# Side-chain changes in a nanobody designed against a Paenibacillus DUF2071 protein

The target was a DUF2071 domain-containing protein from Paenibacillus, possibly a single domain of it.

Target sequence: MKLSELNPHRPWPLPASPWIMSQVWRHVTFLHWAIEPSILAPFIPEDLILDTYQGKAWISYSCLNVYHAKLRFVPPVPGMLSFNQINIRTYVRSAEGKPGVYFLKIGATNRFVTFGCSTFMHLPFVHNNYQLTTAAPAAHQKFGAVHIACAFPEQEVLRCVVTPVSQPYPATAYPLTTWLTERYSMYTDAQHPFPLREQTTPGTSQILICEVTHHPWTLQDADITVESNSLLAPYGFDLSKAPSLVTYTKELKAYIWGFRNISL

The site considered here brought together helical segments from near both ends of the chain, their adjoining loops and several strands. The binder was a nanobody (VHH) of 119 residues.

Starting sequence: QVQLQESGGGLVQPGGSLRLSCAASGFTFSEVSFSWVRQAPGEGREWVSSIKARGGRTYYADSVKGRFTIARDNVKNTLYLLMDSLKSDDTAVYYCARIPRTFYGGVSWGQGTQVTVSS

Modelled complex:
Amino acid sequence: MKLSELNPHRPWPLPASPWIMSQVWRHVTFLHWAIEPSILAPFIPEDLILDTYQGKAWISYSCLNVYHAKLRFVPPVPGMLSFNQINIRTYVRSAEGKPGVYFLKIGATNRFVTFGCSTFMHLPFVHNNYQLTTAAPAAHQKFGAVHIACAFPEQEVLRCVVTPVSQPYPATAYPLTTWLTERYSMYTDAQHPFPLREQTTPGTSQILICEVTHHPWTLQDADITVESNSLLAPYGFDLSKAPSLVTYTKELKAYIWGFRNISL
Amino acid sequence: QVQLQESGGGLVQPGGSLRLSCAASGFTFSEVSFSWVRQAPGEGREWVSSIKARGGRTYYADSVKGRFTIARDNVKNTLYLLMDSLKSDDTAVYYCARIPRTFYGGVSWGQGTQVTVSS
């Protein structure tokens, strides 16, 4: 099977260039909140359009273990292969209408990954403490719980227990889960403290795009118990209410391209 | 060192007007978006209004639309909130907030200024 045939729901062709990295994402927990678009709009670069579903914008945490991160044509480097990552993201479109995700913040437990991604990929990576542990199913549970304990340096925390409760289903079974998870572009603002890849010329946008491809998401509905959630307090968001949707994915392999300028 | 200092709060009767100011320093003011956020006693923070960098596009919560106006003075490095037709429900501490553009920083907050609307 060609890589281009991996996901029939991908709405545009793969980049002509070769992919540069593969990752296996494990124990992926999505926490999603619907929010008024005007609250998020100030955080979105002018060259991107905040995307909405039924009149609402969405903020999501994606909490995962990155397993077996591998550069193409390079032997695996021990100690750099696996780490825990939490993404805080929202949903955007380019001027051409290409949907994707925009990362507000990314925490990772590996300092070399954090430095490399912030320096070479212009992603908003911050080193954090993130423990992800799994448990065997308790009595009367079909699936084991996932315990998430995450702390950023500025004392922003997430502590929760996520328990899958449904059989697996494809994200494409429902329009909302499709809209939230079947996204194949990652957008970032090239302006950060270490702009090693910045190329600013007259008329050139500073927004970078990274393409990704993978098999369609297989999701499970999940129950959540939140002990603490202050990750977005520095941004003035009140996410004290329960997430609008919580899902879990055991494993997904992804192929990742290099970043490029989306120039006008 | 980002610094934000609100002023202009006070006691006002219903139907009255106030102008809040937020003096800013320690960053390039014109390249940054701002918000006003308020907090009533015993409640969480409530977003009020935002103004984007450069183009100056403005956004308002439904509860204040048509009554409040956000503005910025890029020469004086000052953010404003012009509040007209004040109601008792507008009583809160008002904070100005610098919205980060880079992924290394969080929102920077001022100390807040009290607005009290009472008859």
């Amino acid at each position: 099977m060609k890589l281009s045939e991996l996901n029939p729901h991908r709405p545009w062709p793969l980049p002509a260039s070769p992919w540069i990295m593969s990752q296996v994402w494990r124990h992926v927990t999505f926490l999603h909140w619907a929010i008024e678009p005007s609250i998020l709009a100030p955080f979105i670069p002018e060259d991107l359009i905040l995307d909405t579903y039924q009149g609402k914008a969405w903020i999501s945490y994606s909490c995962l273990n990155v397993y077996h991160a591998k550069l193409r044509f390079v032997p695996p480097v021990p100690g750099m292969l696996s780490f825990n990552q939490i993404n805080i993201r929202t949903y955007v479109r380019s001027a051409e209408g290409k949907p994707g995700v925009y990362f507000l913040k990314i925490g990772a437990t590996n300092r070399f990954v954090t430095f490399g991604c912030s320096t070479f990929m212009h992603l908003p990576f911050v080193h954090n403490n993130y423990q992800l542990t799994t448990a065997a199913p308790a009595a009367h549970q079909k699936f084991g719980a996932v315990h998430i304990a995450c702390a950023f340096p500025e004392q922003e925390v997430l502590r929760c227990v996520v328990t899958p409760v449904s059989q697996p289903y494809p994200a494409t079974a429902y329009p909302l889960t499709t809209w939230l998870t079947e996204r194949y572009s990652m957008y970032t603002d090239a302006q950060h403290p270490f702009p090693l890849r910045e190329q600013t010329t007259p008329g050139t946008s500073q927004i970078l795009i990274c393409e990704v491809t993978h098999h369609p998401w297989t999701l499970q509905d999940a129950d959540i118990t939140v002990e603490s959630n202050s990750l977005l307090a520095p941004y003035g968001f009140d996410l004290s209410k329960a997430p609008s949707l919580v899902t879990y994915t055991k494993e997904l392999k992804a192929y990742i391209w290099g970043f490029r300028n989306i120039s006008l | 060192q980002v610094q934000l200092q609100e002023s202009g709060g006070g006691l006002v009767q219903p139907g009255g007007s106030l102008r809040l100011s937020c003096a800013a320093s320690g960053f390039t003011f014109s390249e940054v978006s701002f918000s006003w956020v308020r907090q009533a006693p015993g409640e969480g923070r409530e977003w009020v209004s935002s103004i984007k960098a450069r183009g100056g596009r403005t956004y308002y919560a439904d509860s204040v639309k048509g009554r409040f106006t956000i503005a910025r003075d890029n020469v004086k490095n000052t953010l404003y909130l012009l509040m007209d037709s004040l109601k008792s429900d507008d009583t809160a501490v008002y904070y100005c907030a610098r919205i980060p553009r880079t992924f290394y920083g969080g929102v920077s907050w001022g100390q807040g200024t009290q607005v009290t609307v009472s008859s």

Numbering is sequential along each chain and follows no antibody scheme. All structures and changes in binding described here were predicted by computation, and none was measured. Each trial applied several changes to the working design, meaning the best binder so far, and was compared with it. The starting nanobody had no reliably modelled position on the target.

## Trial 1: I99F, F103Q and G106V

The I99F/F103Q/G106V variant showed reduced predicted binding. Within CDR3, it gained an aromatic ring at position 99, lost one at 103 and replaced a flexible glycine with a branched residue. Neither nanobody could be placed reliably, so contacts offered no explanation. The starting sequence remained the working design.

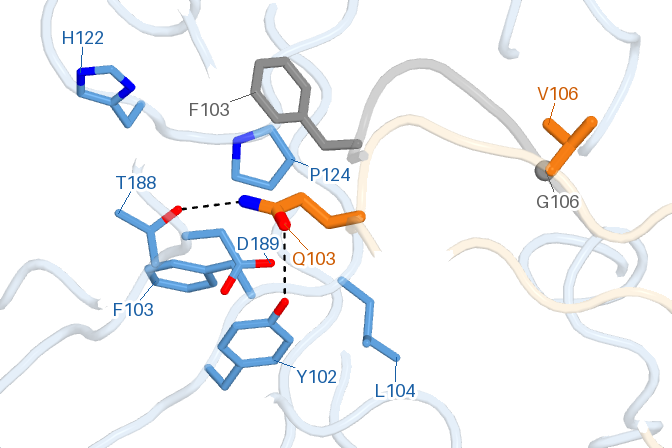
Binder changes F103Q and G106V with target Y102, L104, P124 and D189, showing old side chains in gray, new ones in orange and target residues in blue. Dashes in these pictures mark polar contacts in a single prediction; the text counts only contacts that most of the models share.

## Trial 2: V32A, Y104S and V107I

After V32A, Y104S and V107I, the binder was predicted to hold the target about as tightly as the working design did. This variant could be positioned on the target. In CDR3, S104 hydrogen-bonded to the backbone of target P124 and I107 lay against target Y235, while A32 in CDR1 made no persistent contact. These contacts brought no computed advantage, and the changes were not kept.

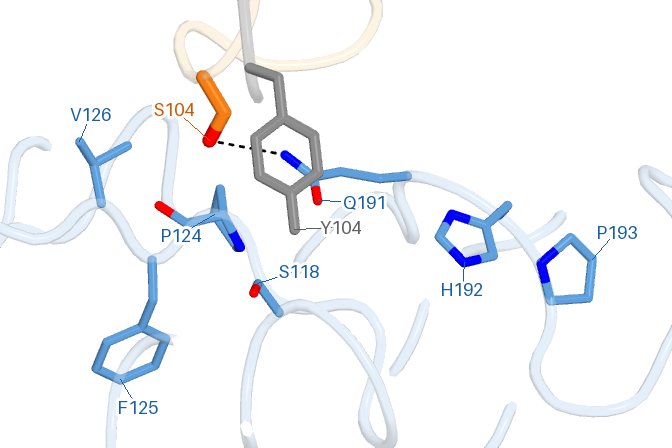
Binder change Y104S with target P124, F125, V126 and Q191.

## Trial 3: K52F, Y59W and Y104E

Under K52F, Y59W and Y104E, predicted affinity went down. CDR2 lost a positive charge and gained aromatic bulk, while CDR3 acquired an acid. Without a dependable model of the complex, the cause was unresolved, and the variant was dropped.

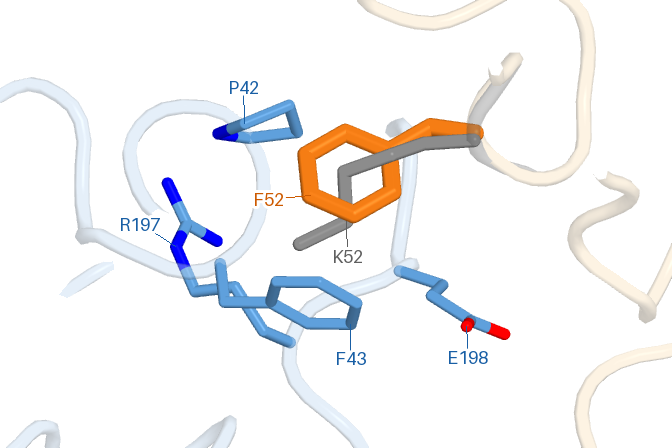
Binder change K52F with target P42, F43, R197 and E198, with the old binder superposed on the new pose.

## Trial 4: R101L and F103Y

The binder carrying R101L and F103Y underperformed the working design in computed binding. These CDR3 changes removed a charge and added a hydroxyl to an aromatic ring. The binding geometry remained uncertain, and neither change was retained.

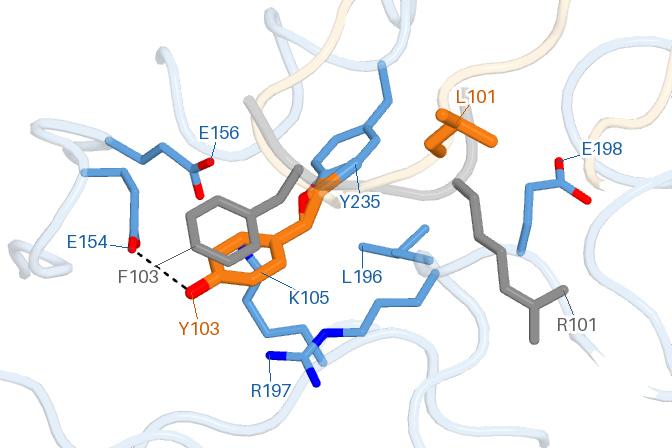
Binder changes F103Y and R101L with target K105, E154 and Y235, with the old binder superposed on the new pose.

## Trial 5: R54W and Y104F

Against the target, R54W and Y104F made for a worse predicted binder. Both made the loops more hydrophobic, one in CDR2 and the other in CDR3, but no well-defined interface emerged to interpret. The working design was unchanged.

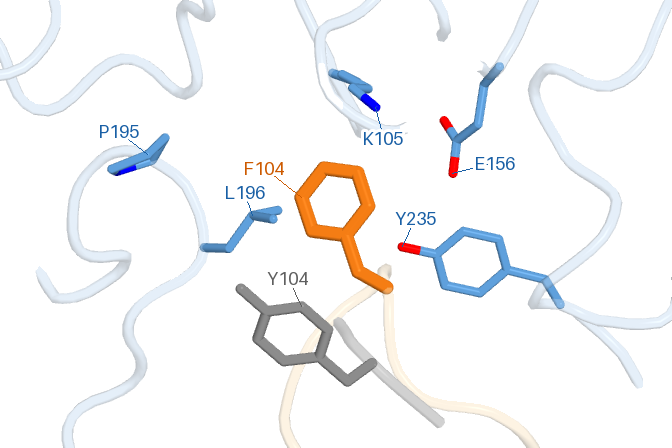
Binder change Y104F with target K105, P195, L196 and Y235, with the old binder superposed on the new pose.

## Trial 6: K52V and Y104W

The K52V/Y104W variant was predicted to bind worse. It could not be placed reliably either, and was discarded. Glutamate, phenylalanine and tryptophan at binder position 104 had now each appeared in a poorer variant, though always alongside other changes that could have been responsible.

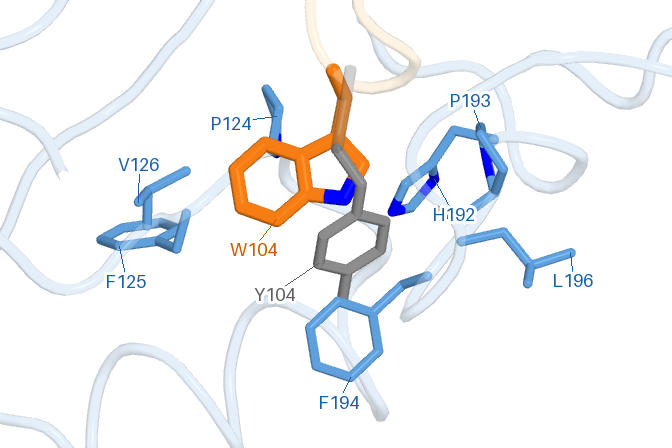
Binder change Y104W with target P124, F125, H192 and F194.

## Trial 7: T102G and Y104S

The T102G/Y104S variant showed greatly improved predicted binding and became the working design. The previously uncertain complex was now well defined. Binder G102 formed a main-chain hydrogen bond with the backbone of target F43, and its backbone also bonded to target Y102. Binder S104 only grazed target L104 and Q191.

Glycine has no side chain and permits backbone angles that threonine disfavors, so it plausibly let CDR3 approach closely enough to bond through its main chain. Removing the bulky tyrosine may also have made room. Y104S had brought no gain with different partners in trial 2, which hinted at a role for T102G, but neither change was tested alone.

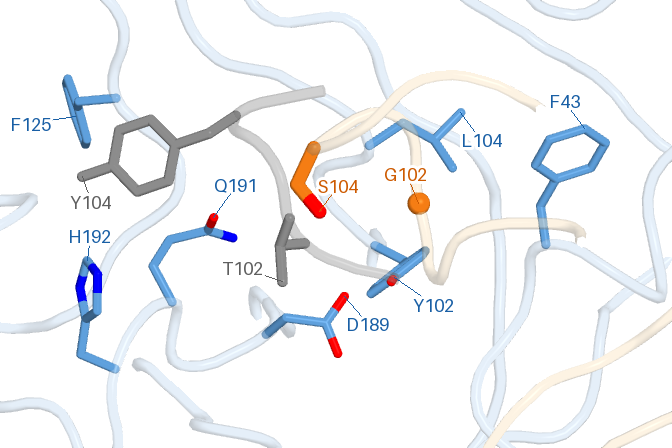
Binder changes Y104S and T102G with target F43, Y102, L104 and Q191.

## Trial 8: S35R, S50T and G102L

After S35R, S50T and G102L, the binder was predicted to hold the target far more loosely than the working design did. It lost its defined placement and was not kept. Previously, binder S50 had rested against target P42, with binder S35 at the edge of that contact. Larger residues may have crowded this proline, and leucine may have obstructed the backbone bonds made by binder G102. The effects could not be separated.

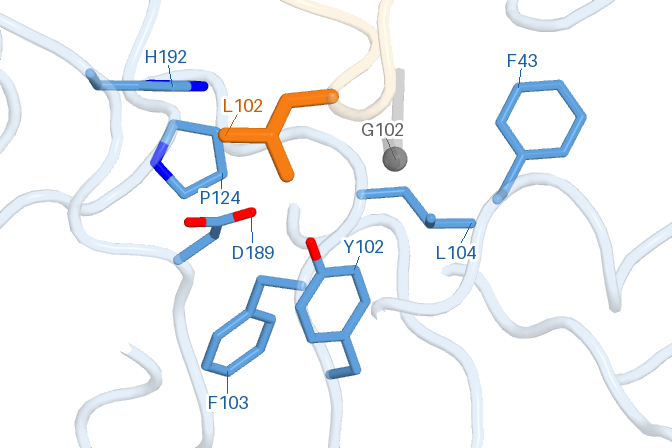
Binder change G102L with target F43, Y102, L104 and D189.

## Trial 9: S50D, S104Q and G105A

Under S50D, S104Q and G105A, predicted affinity fell sharply. No reliable complex remained, and the working design stood. The backbone of binder G105 had hydrogen-bonded to target Y235, and even an added methyl group might have distorted that part of the loop. Alternatively, aspartate may have put an unpaired charge against target P42, or glutamine may have been too long where serine had skimmed target L104 and Q191.

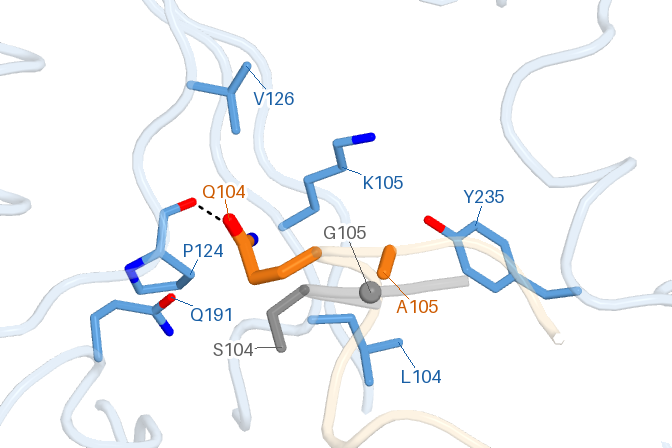
Binder changes S104Q and G105A with target L104, Q191 and Y235.

## Trial 10: G55S, G106R and V107I

The binder carrying G55S, G106R and V107I outperformed the working design in predicted binding and replaced it. Binder G55 had made no lasting contact, whereas S55 hydrogen-bonded to target E46 through both backbone and side chain. Binder G106 had only brushed target Y235, whereas R106 lay against target E154 and formed a salt bridge with it. Binder I107 kept valine's contacts with target F43 and Y235.

Elsewhere, binder A53 gained a backbone hydrogen bond to target E46, while binder S33 lost its bond to the backbone of target P42 and binder K52 lost its packing against target A41. The gain may have come from polar partners for the two glutamates, from fuller packing by isoleucine, or from their combination.

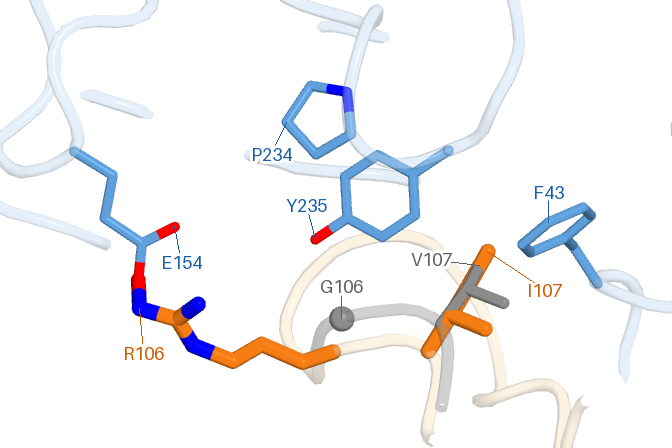
Binder changes V107I and G106R with target F43, E154, P234 and Y235.

## Trial 11: S55T and R101S

Against the target, S55T and R101S made for a worse predicted binder, which was set aside. Binder T55 kept the backbone hydrogen bond to target E46 but lost the side-chain bond. Binder R101 had lain along target P45 and D189, forming a salt bridge with the latter, whereas the short S101 offered only a hydrogen bond to D189. Reduced packing together with altered polar contacts may have caused the decline, but no single loss could be blamed.

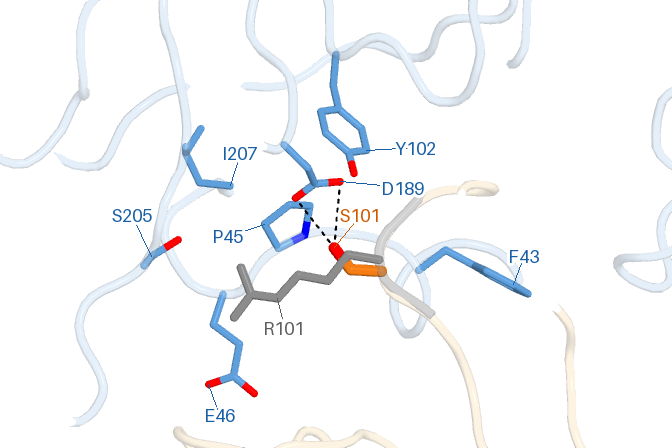
Binder change R101S with target P45, E46 and D189.

## Trial 12: V32Y, T58A and R101T

The V32Y/T58A/R101T variant was predicted to bind about the same and was not adopted. Binder positions 32 and 58 had no persistent target contact before or after. Binder T101 still touched target P45, but the salt bridge to target D189 disappeared, as did the bond from binder A53 to target E46. The salt bridge therefore appeared dispensable in this setting. Threonine preserved the proline contact that serine had lost in trial 11, suggesting that packing mattered more here than charge.

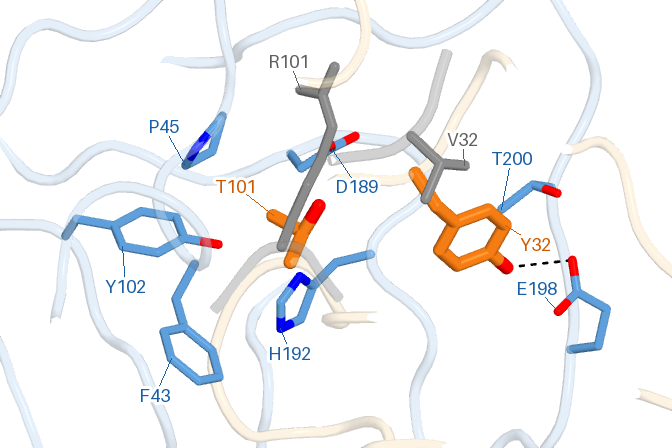
Binder changes R101T and V32Y with target F43, P45 and D189.

## Trial 13: V32I, S33F and G102W

The V32I/S33F/G102W variant showed greatly reduced predicted binding. It could no longer be positioned reliably and was discarded. Binder V32 had made no stable contact, but S33 had sat against target P42, and binder G102 had bonded to target F43 and Y102. Large rings probably did not fit at one or both positions. As in trial 8, loss of the glycine coincided with added bulk near target P42, leaving both explanations open.

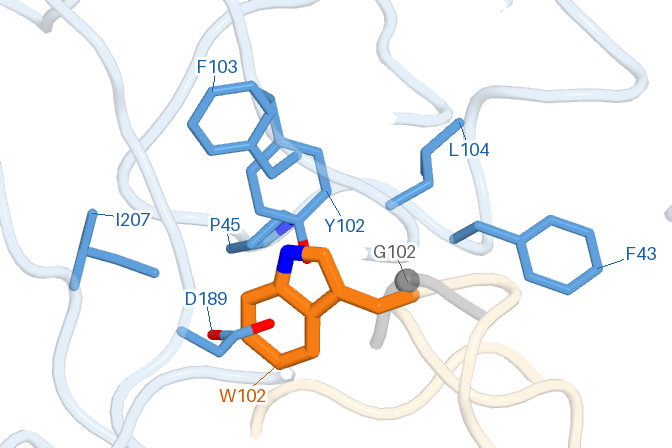
Binder change G102W with target F43, P45 and Y102, with the variant superposed on the earlier design's pose.

## Trial 14: A53P, S55R and R106P

After A53P, S55R and R106P, the binder was predicted to hold the target about as tightly as the working design did. Binder P53 and R55 lost the hydrogen bonds to target E46 and made only marginal contact with it. Binder P106 gave up the salt bridge to target E154 and just reached target Y235. Meanwhile, binder S33 regained its bond to the backbone of target P42, and binder K52 again met target A41. These recovered contacts may have compensated, or the lost polar bonds may have been worth little in competition with water. The changes were not kept.

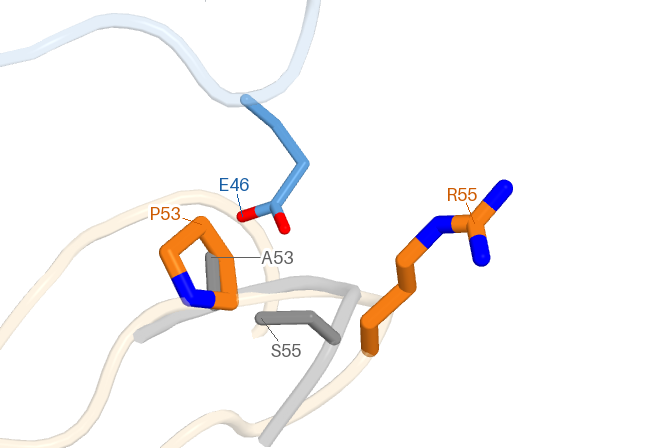
Binder changes S55R and A53P with target E46.

## The final design and its interface

The best design was that of trial 10, carrying G55S, T102G, Y104S, G106R and V107I. It was predicted to bind far better than the starting nanobody, with a confidently modelled interface.

Final sequence: QVQLQESGGGLVQPGGSLRLSCAASGFTFSEVSFSWVRQAPGEGREWVSSIKARSGRTYYADSVKGRFTIARDNVKNTLYLLMDSLKSDDTAVYYCARIPRGFSGRISWGQGTQVTVSS

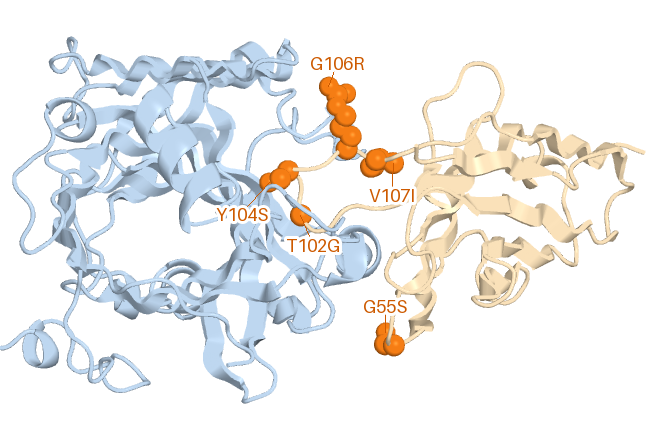
The whole final complex, with the target in pale blue, the binder in pale orange and side chains that differ from the start as orange spheres.

The predictions favored a hydrophobic CDR3 centred on target F43 and Y235. Binder F103 contacted both, along with target I88, L104, K105, L232 and F237, and was supported by binder I99, P100 and I107. Backbone hydrogen bonds from binder G102, F103 and G105 secured the loop. Beside it, the aromatic binder residues W47 and Y59 covered the helix at target S38, while the small S33 and S50 of the binder accommodated target P42.

Polar residues completed the interface. Binder K52 bonded to the backbone of target A41 and I44, and binder R54, S55, R101 and R106 paired with target D47, E46, D189 and E154, respectively. The last three pairings were each lost in a variant of similar predicted affinity, so they appeared replaceable.

Overall, the predictions favored glycine at binder positions 102 and 105, an aromatic residue at 103, a small one at 104, an aliphatic one at 107 and a side chain at 101 able to rest on target P45. They argued most strongly against replacing either glycine while adding bulk or charge at binder positions 33, 35 or 50, the combination shared by every large loss.